# Designing an antibody against Asl8081

The Asl8081 protein from Nostocales poses a problem of mixed chemistry: its helices and loops place acidic, basic and hydrophobic side chains close together. A binder must repay the cost of stripping water from the polar groups while fitting snugly against the nonpolar ones.

Target sequence: MTYITSIERIGIAKATQKNISQILTIRFKDVPTELVEKLNKLYDIELLNQLLEKAVTIGSISEFGQQLSQEDKKIDNETSK

Starting antibody Fv: VH: EVQLVESGGGLVQPGGSLRLSCAASGFTFSDHSMNWVRQAPGKGLEWVGEIEAKFFGGTTHYAESVKGRFTISRDDSKNSLYLQMNSLKTEDTAVYYCARLGYGPVPGPPESENQAPWGQGTTVTVSS VL: DIVMTQTPLSLSVTPGQPASISCKSSQSLVTKRRPNELNWVLQKPGQSPQRLIYEISNRASGVPDRFSGSGSGTDFTLKISRVEAEDVGVYYCMQDLQNPTFGQGTKLEIK

Predicted structure:
């Protein structure tokens, strides 16, 4: 099992955030600023990869925004004790 | 220039109601979630609530201290944010700010300055 | 709700000297998804609040480099390397991991 450093993880997260934004821009043209801002705060690589798939398949920017808002709300359940 | 201007404050008796407005300009209002924050005289800042941008679902969230009494709404066609305050208590006395509790800079095309703008506030006094 | 506790609540500093403000959260602000949800806000006398630091350590536009933020987990610090007269005001930490909450504020005054 390959161990990913903290610096590598941040780089992967940043690159994936950028790729998602590029896909949304290509597909929908106008991407709301706060959507990108919220996306750029996510560093969970597994979630970012799921969002990347959704960026390709989702039907509207609003639908993507709602998916992102739902994932943001799940943070309460992941806050450690 | 990004601006938020609150209005509608005043003196009201306990149990009364008041509706605050916030007029936004200089940015795409519909792209942003909006917040109300208050400050009691001589006290610190207290978050009151949020309404999400429509594309996030437009959901409202409230501080426990105001839940059930306050309602946040928005009208994107008028670039306006509202706070309906019912069943007011003396402890609701404060300056009320509307604010973008903003996020960091984003990659991509330049945007308006990514400050988290706050309005200048409107004063609500709840007193007999 | 996440409780934010600031120390000290009041600070009197000679111009040119450093200042340090501590902010502690009642639970970790570091999660797998969003590890950077700590901000600092300054309210100068007679003014509305303004953003000072976002995501722990990033200075907002126009904020001098004498301001720096650091920390992780539950412990965060705002430092001013050389206090100037224009730095007077009340400094608040704020978390936005959940519904936002603010610390009590730290009033900075010049001796």
């Amino acid at each position: 099992m390959t161990y990913i450093t903290s610096i590598e993880r941040i780089g992967i997260a940043k690159a994936t955030q950028k790729n998602i934004s590029q896909i949304l821009t290509i597909r929908f043209k106008d991407v709301p600023t706060e959507l990108v801002e919220k996306l750029n705060k996510l560093y969970d690589i597994e979630l970012l990869n799921q969002l990347l798939e959704k960026a390709v398949t989702i039907g509207s920017i609003s639908e993507f925004g709602q998916q992102l808002s739902q994932e943001d709300k799940k943070i309460d359940n992941e806050t450690s004790k | 220039e990004v601006q938020l201007v609150e209005s509608g404050g005043g003196l009201v008796q306990p149990g009364g109601s008041l509706r605050l407005s916030c007029a936004a300009s200089g940015f795409t209002f519909s792209d942003h979630s909006m917040n109300w924050v208050r400050q009691a005289p001589g006290k610190g800042l207290e978050w009151v609530g949020e309404i999400e941008a429509k594309f996030f679902g437009g959901t409202t969230h409230y501080a426990e201290s105001v839940k059930g009494r306050f309602t946040i709404s928005r009208d994107d066609s008028k670039n306006s944010l509202y706070l309906q305050m019912n069943s007011l208590k003396t402890e609701d006395t404060a300056v009320y700010y509307c604010a973008r509790l903003g996020y960091g800079p984003v990659p991509g095309p330049p945007e308006s300055e990514n400050q988290a703008p706050w309005g200048q506030g409107t004063t609500v006094t709840v007193s007999s | 709700d996440i409780v934010m506790t600031q120390t000290p609540l009041s600070l009197s500093v000679t111009p040119g000297q450093p200042a340090s403000i501590s902010c502690k959260s009642s639970q970790s602000l570091v999660t797998k998804r969003r590890p950077n949800e700590l901000n600092w806000v300054l309210q100068k006398p007679g003014q509305s609040p303004q953003r000072l630091i976002y995501e722990i350590s990033n200075r907002a536009s126009g904020v001098p480099d004498r301001f720096s933020g650091s920390g992780s987990g539950t412990d965060f610090t705002l430092k001013i390397s050389r206090v100037e007269a224009e730095d007077v005001g009340v400094y608040y930490c704020m978390q936005d991991l959940q519904n936002p909450t603010f610390g009590q504020g730290t009033k900075l005054e010049i001796k």

All structures here are computed rather than measured, as is every judgment of whether a substitution helps binding, harms it or makes no difference. H: and L: mark the antibody's heavy and light chains, and target residues carry no prefix. Numbering runs sequentially along each chain. A script makes each design from the best so far, called the incumbent.

## Design 1: H to R at position H:32, G to R at position H:104

Problem: Do these substitutions reduce predicted affinity for the target?

Solution: No, they raise it, and both are carried forward. The starting antibody cannot be placed reliably on the target, but this one can. H:R32 in CDR-H1 lies against E34 and forms a salt bridge with E37, while H:R104 in CDR-H3 hydrogen-bonds to Y43 and the backbone of N40. Either arginine could supply the anchor.

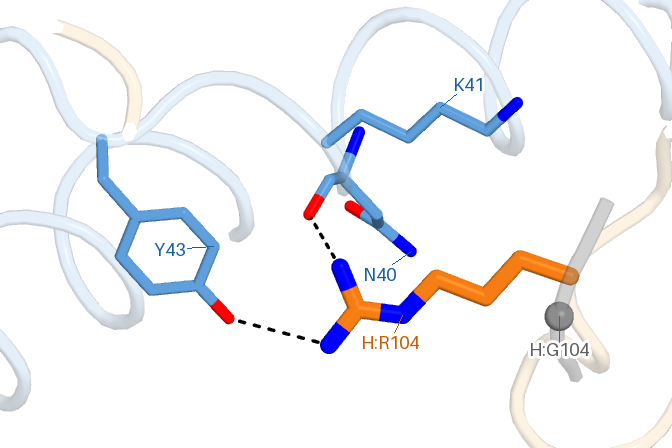
G to R at position H:104 is shown with the old side chain gray, the new one orange, and target N40, K41 and Y43 blue. Here and below, any dashes link polar atoms that lie close in one sampled model; the discussion ignores those that don't recur across predictions.

## Design 2: P to S at position H:107, T to V at position L:31

Problem: Would this variant be expected to bind better or worse than the incumbent?

Solution: Far worse. In the incumbent, H:P107 only grazes N40, and L:T31 only grazes I75, yet replacing them leaves no dependable binding geometry. Such faint contacts do not explain the loss, though proline's rigidity or threonine's hydroxyl may support loop shape.

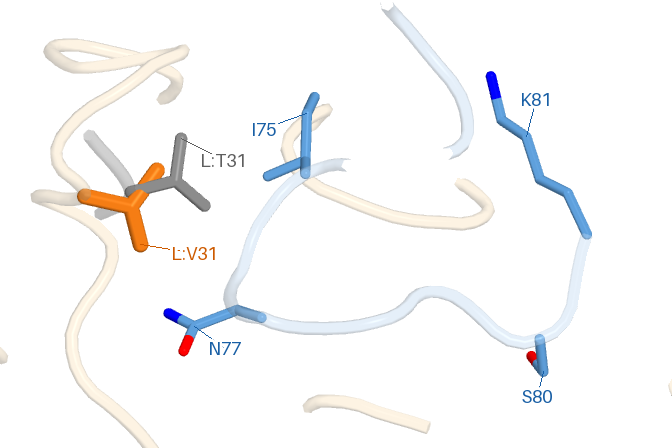
T to V at position L:31 appears with target I75, N77, S80 and K81.

## Design 3: R to Y at position H:32, F to Y at position H:56

Problem: Suppose someone swaps in these tyrosines. Is that a predicted upgrade for binding?

Solution: No, a downgrade, and the antibody's placement becomes uncertain. Tyrosine cannot reproduce the salt bridge from H:R32 to E37. In CDR-H2, it adds a hydroxyl where H:F56 nestles among E34, L35, K38, G65 and S69. Lost charge, crowding or both may be responsible.

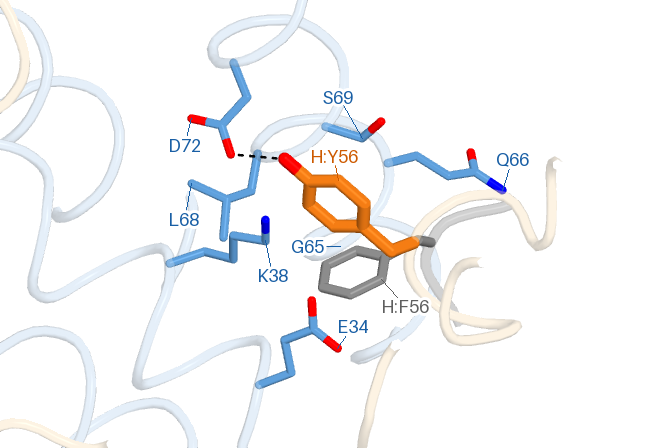
F to Y at position H:56 appears with target E34, K38, G65 and S69.

## Design 4: R to Y at position H:32, R to G at position H:104

Problem: Is this variant a stronger predicted binder than the incumbent?

Solution: No, much weaker. The arginines that reach E37, N40 and Y43 are both gone, and the antibody again has no well-defined position. The pair probably helps hold this incumbent in place, but their shares cannot be separated here.

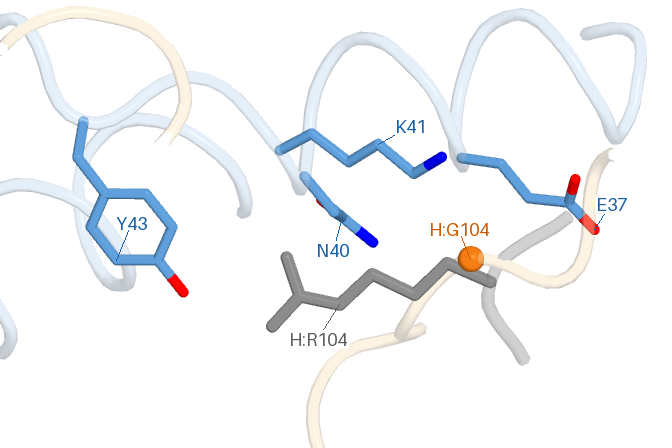
R to G at position H:104 appears with target E37, N40, K41 and Y43.

## Design 5: P to A at position H:109

Problem: Does this substitution reduce computed affinity?

Solution: No, it raises it greatly, giving a new incumbent. H:P109 has no consistent target contact, and H:A109 merely brushes T33. Elsewhere in CDR-H3, however, H:V106 and H:E113 settle against T33, while H:R104 gains contact with E37 and loses its hydrogen bond to Y43. Removing proline's backbone constraint probably lets the loop fit the target helix better.

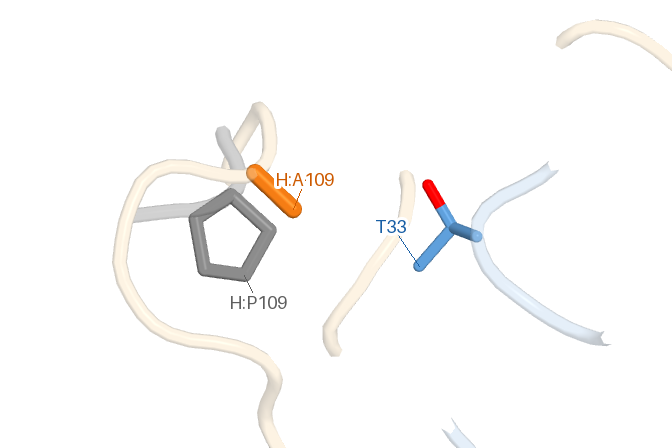
P to A at position H:109 appears with target T33.

## Design 6: G to K at position H:102, E to R at position H:113

Problem: Would this variant be predicted to bind better or worse than the incumbent?

Solution: Far worse, with no reliable docking arrangement. Beforehand, H:G102 skims E37 and H:E113 rests on T33. Added positive charge might seem to suit the nearby glutamate, but these long side chains may crowd or reshape CDR-H3. The contacts leave the cause open.

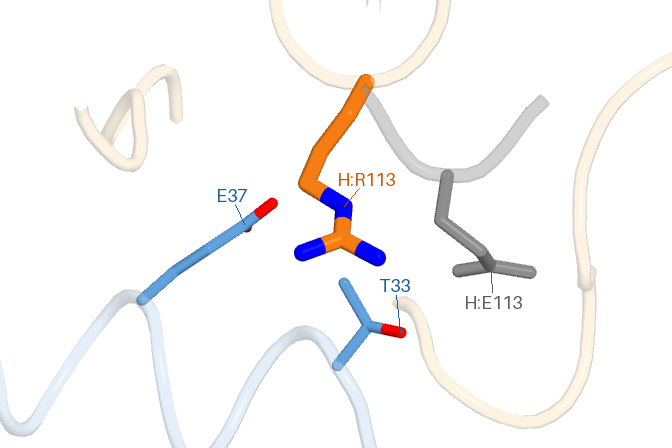
E to R at position H:113 appears with target T33 and E37.

## Design 7: F to T at position H:56, R to W at position L:33

Problem: Suppose both substitutions go in. Is that an upgrade for modelled binding?

Solution: No, a large downgrade. Of the phenylalanine's partners, the small H:T56 retains only S69. In CDR-L1, L:W33 keeps the backbone hydrogen bond with Y43 and packing against D44 and L47. It loses the arginine's contact with D76 and its hydrogen bonds to the E71 and K74 backbones. Losses at either position could explain the drop.

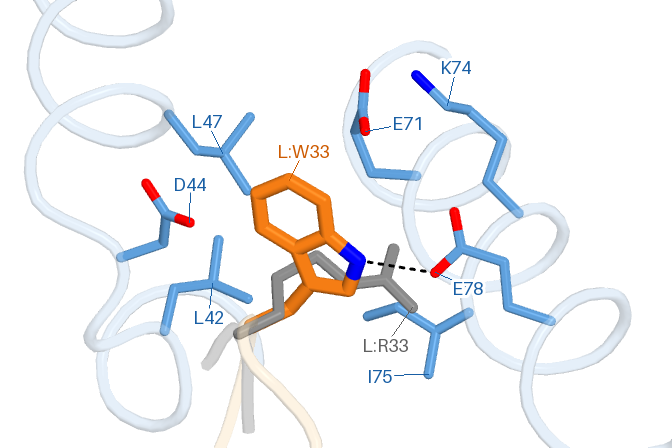
R to W at position L:33 appears with target D44, L47, E71 and K74.

## Design 8: R to G at position H:104

Problem: Is this variant predicted to be a stronger binder than the incumbent?

Solution: Yes, stronger, and it becomes the incumbent. Glycine gives up the hydrogen bond to N40 and hardly reaches E37, but the backbone of neighboring H:Y103 now hydrogen-bonds to K41. Glycine's flexibility may permit that adjustment. Unlike in design 4, this reversion comes with H:R32 and H:A109 present, so its value may depend on context.

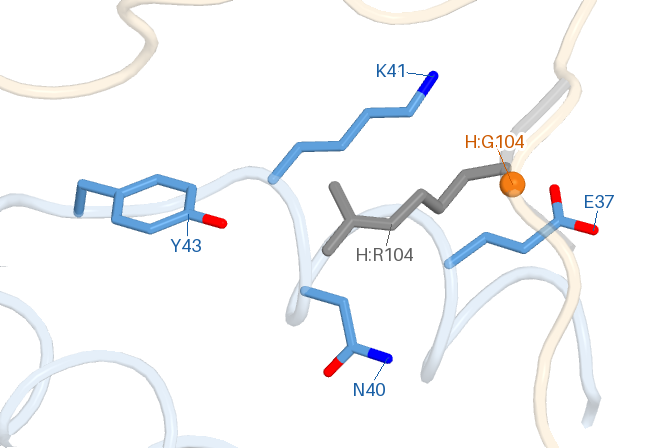
R to G at position H:104 appears with target E37, N40, K41 and Y43.

## Design 9: V to I at position H:106

Problem: Does this substitution reduce predicted affinity?

Solution: Yes, it reduces it. Isoleucine meets T33, V36 and E37 just as valine does, but packing is lost between L:R33 and D76 and between L:E55 and K41. The extra carbon may nudge the antibody enough to loosen its light-chain contacts.

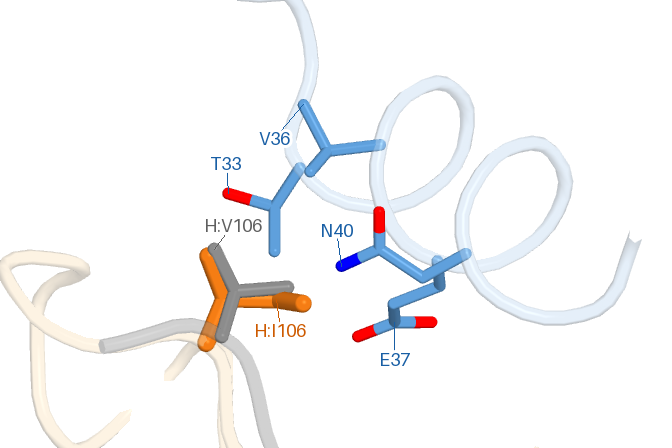
V to I at position H:106 appears with target T33, V36, E37 and N40.

## Design 10: F to I at position H:55

Problem: Would this variant be expected to bind better or worse than the incumbent?

Solution: Neither; about the same, so the incumbent stays. Isoleucine preserves packing against P32, L35 and S62, while its backbone hydrogen bond shifts from S62 to Q66. Contacts around K41 also reshuffle. An aromatic ring appears unnecessary on this largely nonpolar patch.

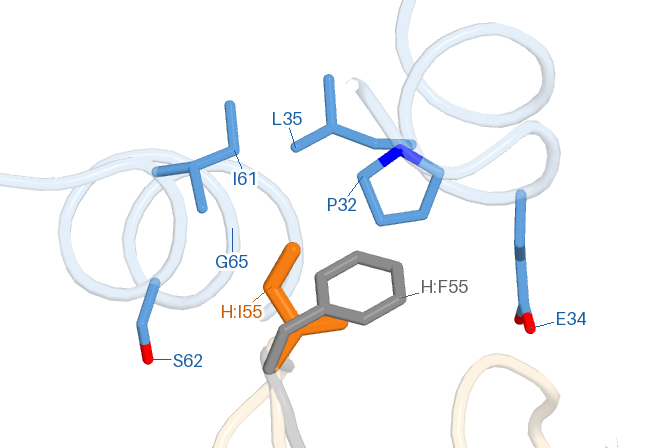
F to I at position H:55 appears with target P32, L35, I61 and S62.

## Design 11: F to V at position H:55, E to Q at position L:37

Problem: Suppose someone makes this pair of substitutions. Is that a predicted upgrade?

Solution: Yes, an upgrade, and both are carried forward. H:V55 keeps P32 and trades L35 and S62 for hydrophobic I61. L:Q37 has only a glancing contact with K41, where the glutamate forms a salt bridge. Valine may fit better, or that bridge may not repay the cost of burying charge; neither substitution is tested alone.

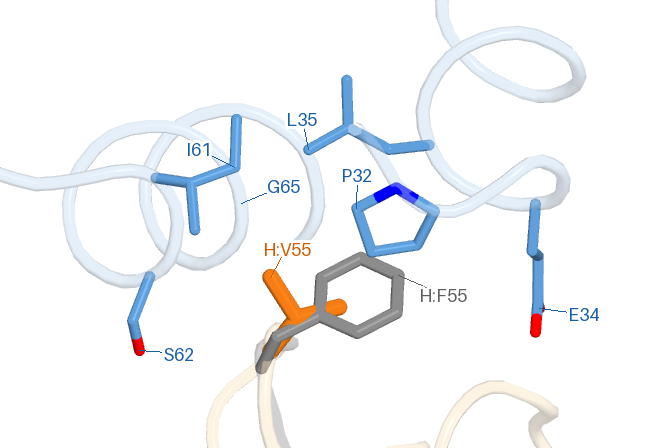
F to V at position H:55 appears with target P32, L35, I61 and S62.

## Design 12: G to A at position H:104, R to G at position L:34

Problem: Is this variant a stronger modelled binder than the incumbent?

Solution: No, far weaker. L:R34 lies against L42 and grips D72 through a salt bridge and a hydrogen bond to its backbone, whereas glycine just brushes Y43. H:A104 gains packing against E37, but the hydrogen bond from H:Y103 to K41 and the salt bridge from H:E50 to K73 vanish. Losing the arginine is a plausible cause, though alanine may also disturb CDR-H3.

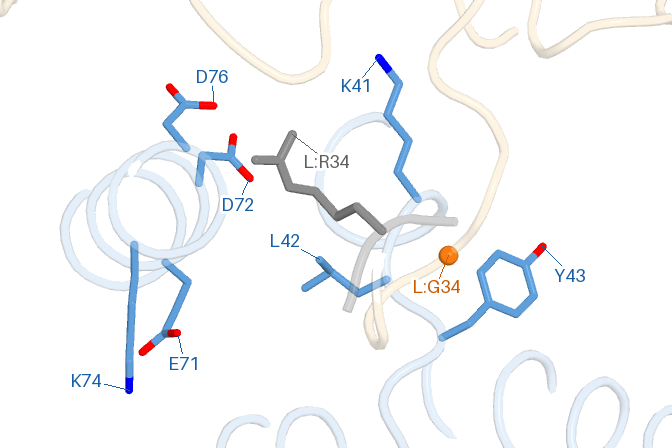
R to G at position L:34 appears with target L42, Y43 and D72.

## Design 13: R to Y at position H:32, G to A at position H:57

Problem: Do these substitutions reduce computed affinity?

Solution: Yes, sharply. H:Y32 rests against T33 and E34 but forfeits the arginine's salt bridges to E34 and E37. H:A57 makes fuller contact with Q66 than glycine does, and L:R33 loses its salt bridge to D76. Packing seems a poor replacement for charge pairing, although alanine may share the blame.

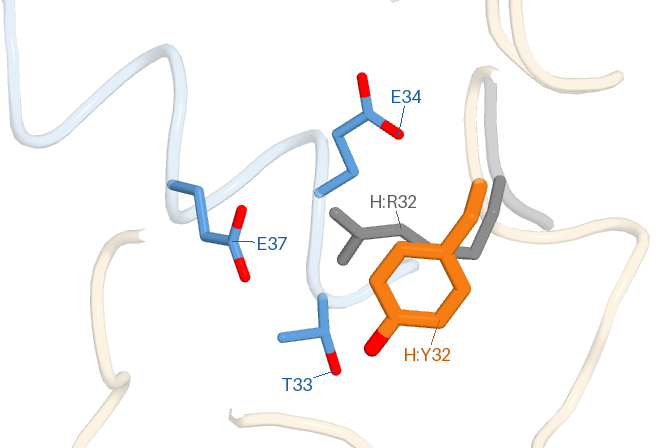
R to Y at position H:32 appears with target T33, E34 and E37.

## Design 14: G to E at position H:102, Q to I at position L:37

Problem: Would predicted binding be better or worse than the incumbent's?

Solution: Neither; about the same, and the pair is not kept. Where glycine scarcely meets E37, H:E102 forms salt bridges with K38 and K41 but also presses near the like charges of E34 and E37. Attraction and repulsion may cancel. L:I37 loses glutamine's faint contact with K41.

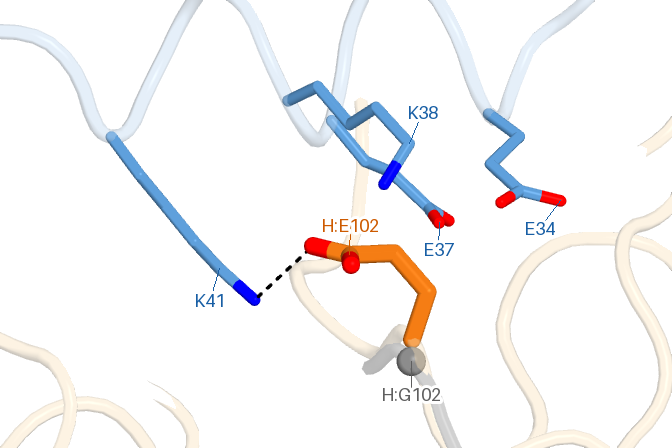
G to E at position H:102 appears with target E34, E37, K38 and K41.

## Design 15: R to Q at position L:33

Problem: Suppose someone swaps in glutamine. Is that an upgrade for predicted binding?

Solution: No, a downgrade. Glutamine retains the backbone hydrogen bond with Y43 and contact with D44, but loses L47, K74 and the salt bridge to D76. A new salt bridge from L:D96 to K41 does not compensate. Arginine's length and charge probably both help it span these target regions.

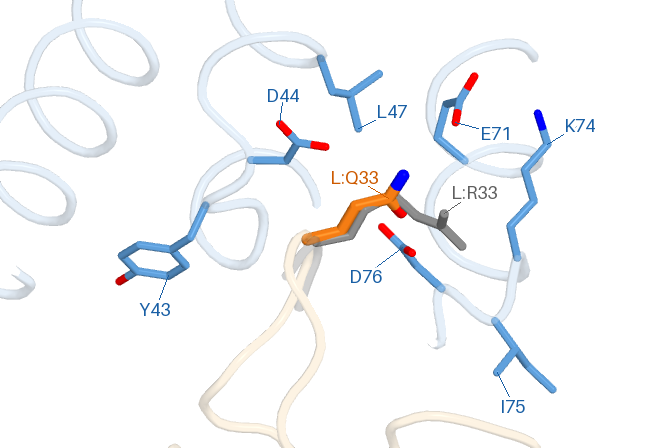
R to Q at position L:33 appears with target Y43, D44, L47, K74 and D76.

## Design 16: V to Y at position L:30

Problem: Is this variant a stronger predicted binder than the incumbent?

Solution: No, roughly equivalent, so valine stays. L:V30 skims E78, T79 and S80, and tyrosine only grazes T79, suggesting a tolerant position at the rim. The salt bridge from L:R33 to D76 disappears without evident cost.

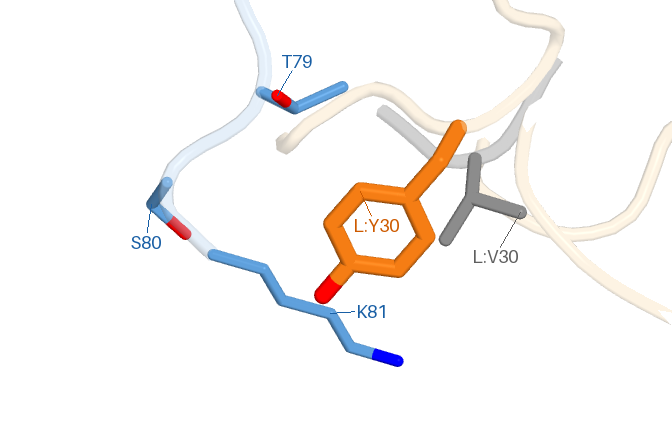
V to Y at position L:30 appears with target T79, S80 and K81.

## What the target wants from a binder

The best overall is design 11, predicted to bind far better than the start and with a confidently modelled interface. It carries H:R32, H:V55, H:A109 and L:Q37, with H:104 back at its original glycine.

Final sequence: VH: EVQLVESGGGLVQPGGSLRLSCAASGFTFSDRSMNWVRQAPGKGLEWVGEIEAKVFGGTTHYAESVKGRFTISRDDSKNSLYLQMNSLKTEDTAVYYCARLGYGPVPGAPESENQAPWGQGTTVTVSS VL: DIVMTQTPLSLSVTPGQPASISCKSSQSLVTKRRPNQLNWVLQKPGQSPQRLIYEISNRASGVPDRFSGSGSGTDFTLKISRVEAEDVGVYYCMQDLQNPTFGQGTKLEIK

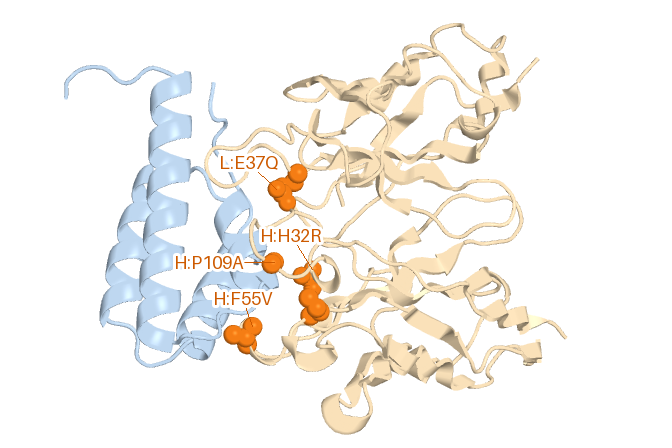
The whole final complex is shown with the target pale blue, the binder pale orange, and side chains that differ from the start as orange spheres.

The predictions favor arginines facing the target's acidic patches: H:R32 at E34 and E37, L:R33 reaching from D44 to K74 and D76, and L:R34 at D72. Only L:R33 is tested in isolation. They also favor nonpolar packing of suitable size, with phenylalanine at H:56 against L35 and K38, a compact hydrophobic residue at H:55 against P32 and I61, and valine at H:106 against T33 and V36. In CDR-H3, alanine at H:109 and glycine at H:104 appear to help by letting their neighbors reach the target.

The predictions argue against proline at H:109, extra bulk at H:106 and replacing the three anchoring arginines. Variants that alter H:F56, add positive charge at H:102 and H:113 together, or replace both H:P107 and L:T31 also fare poorly, though paired substitutions leave the individual causes uncertain.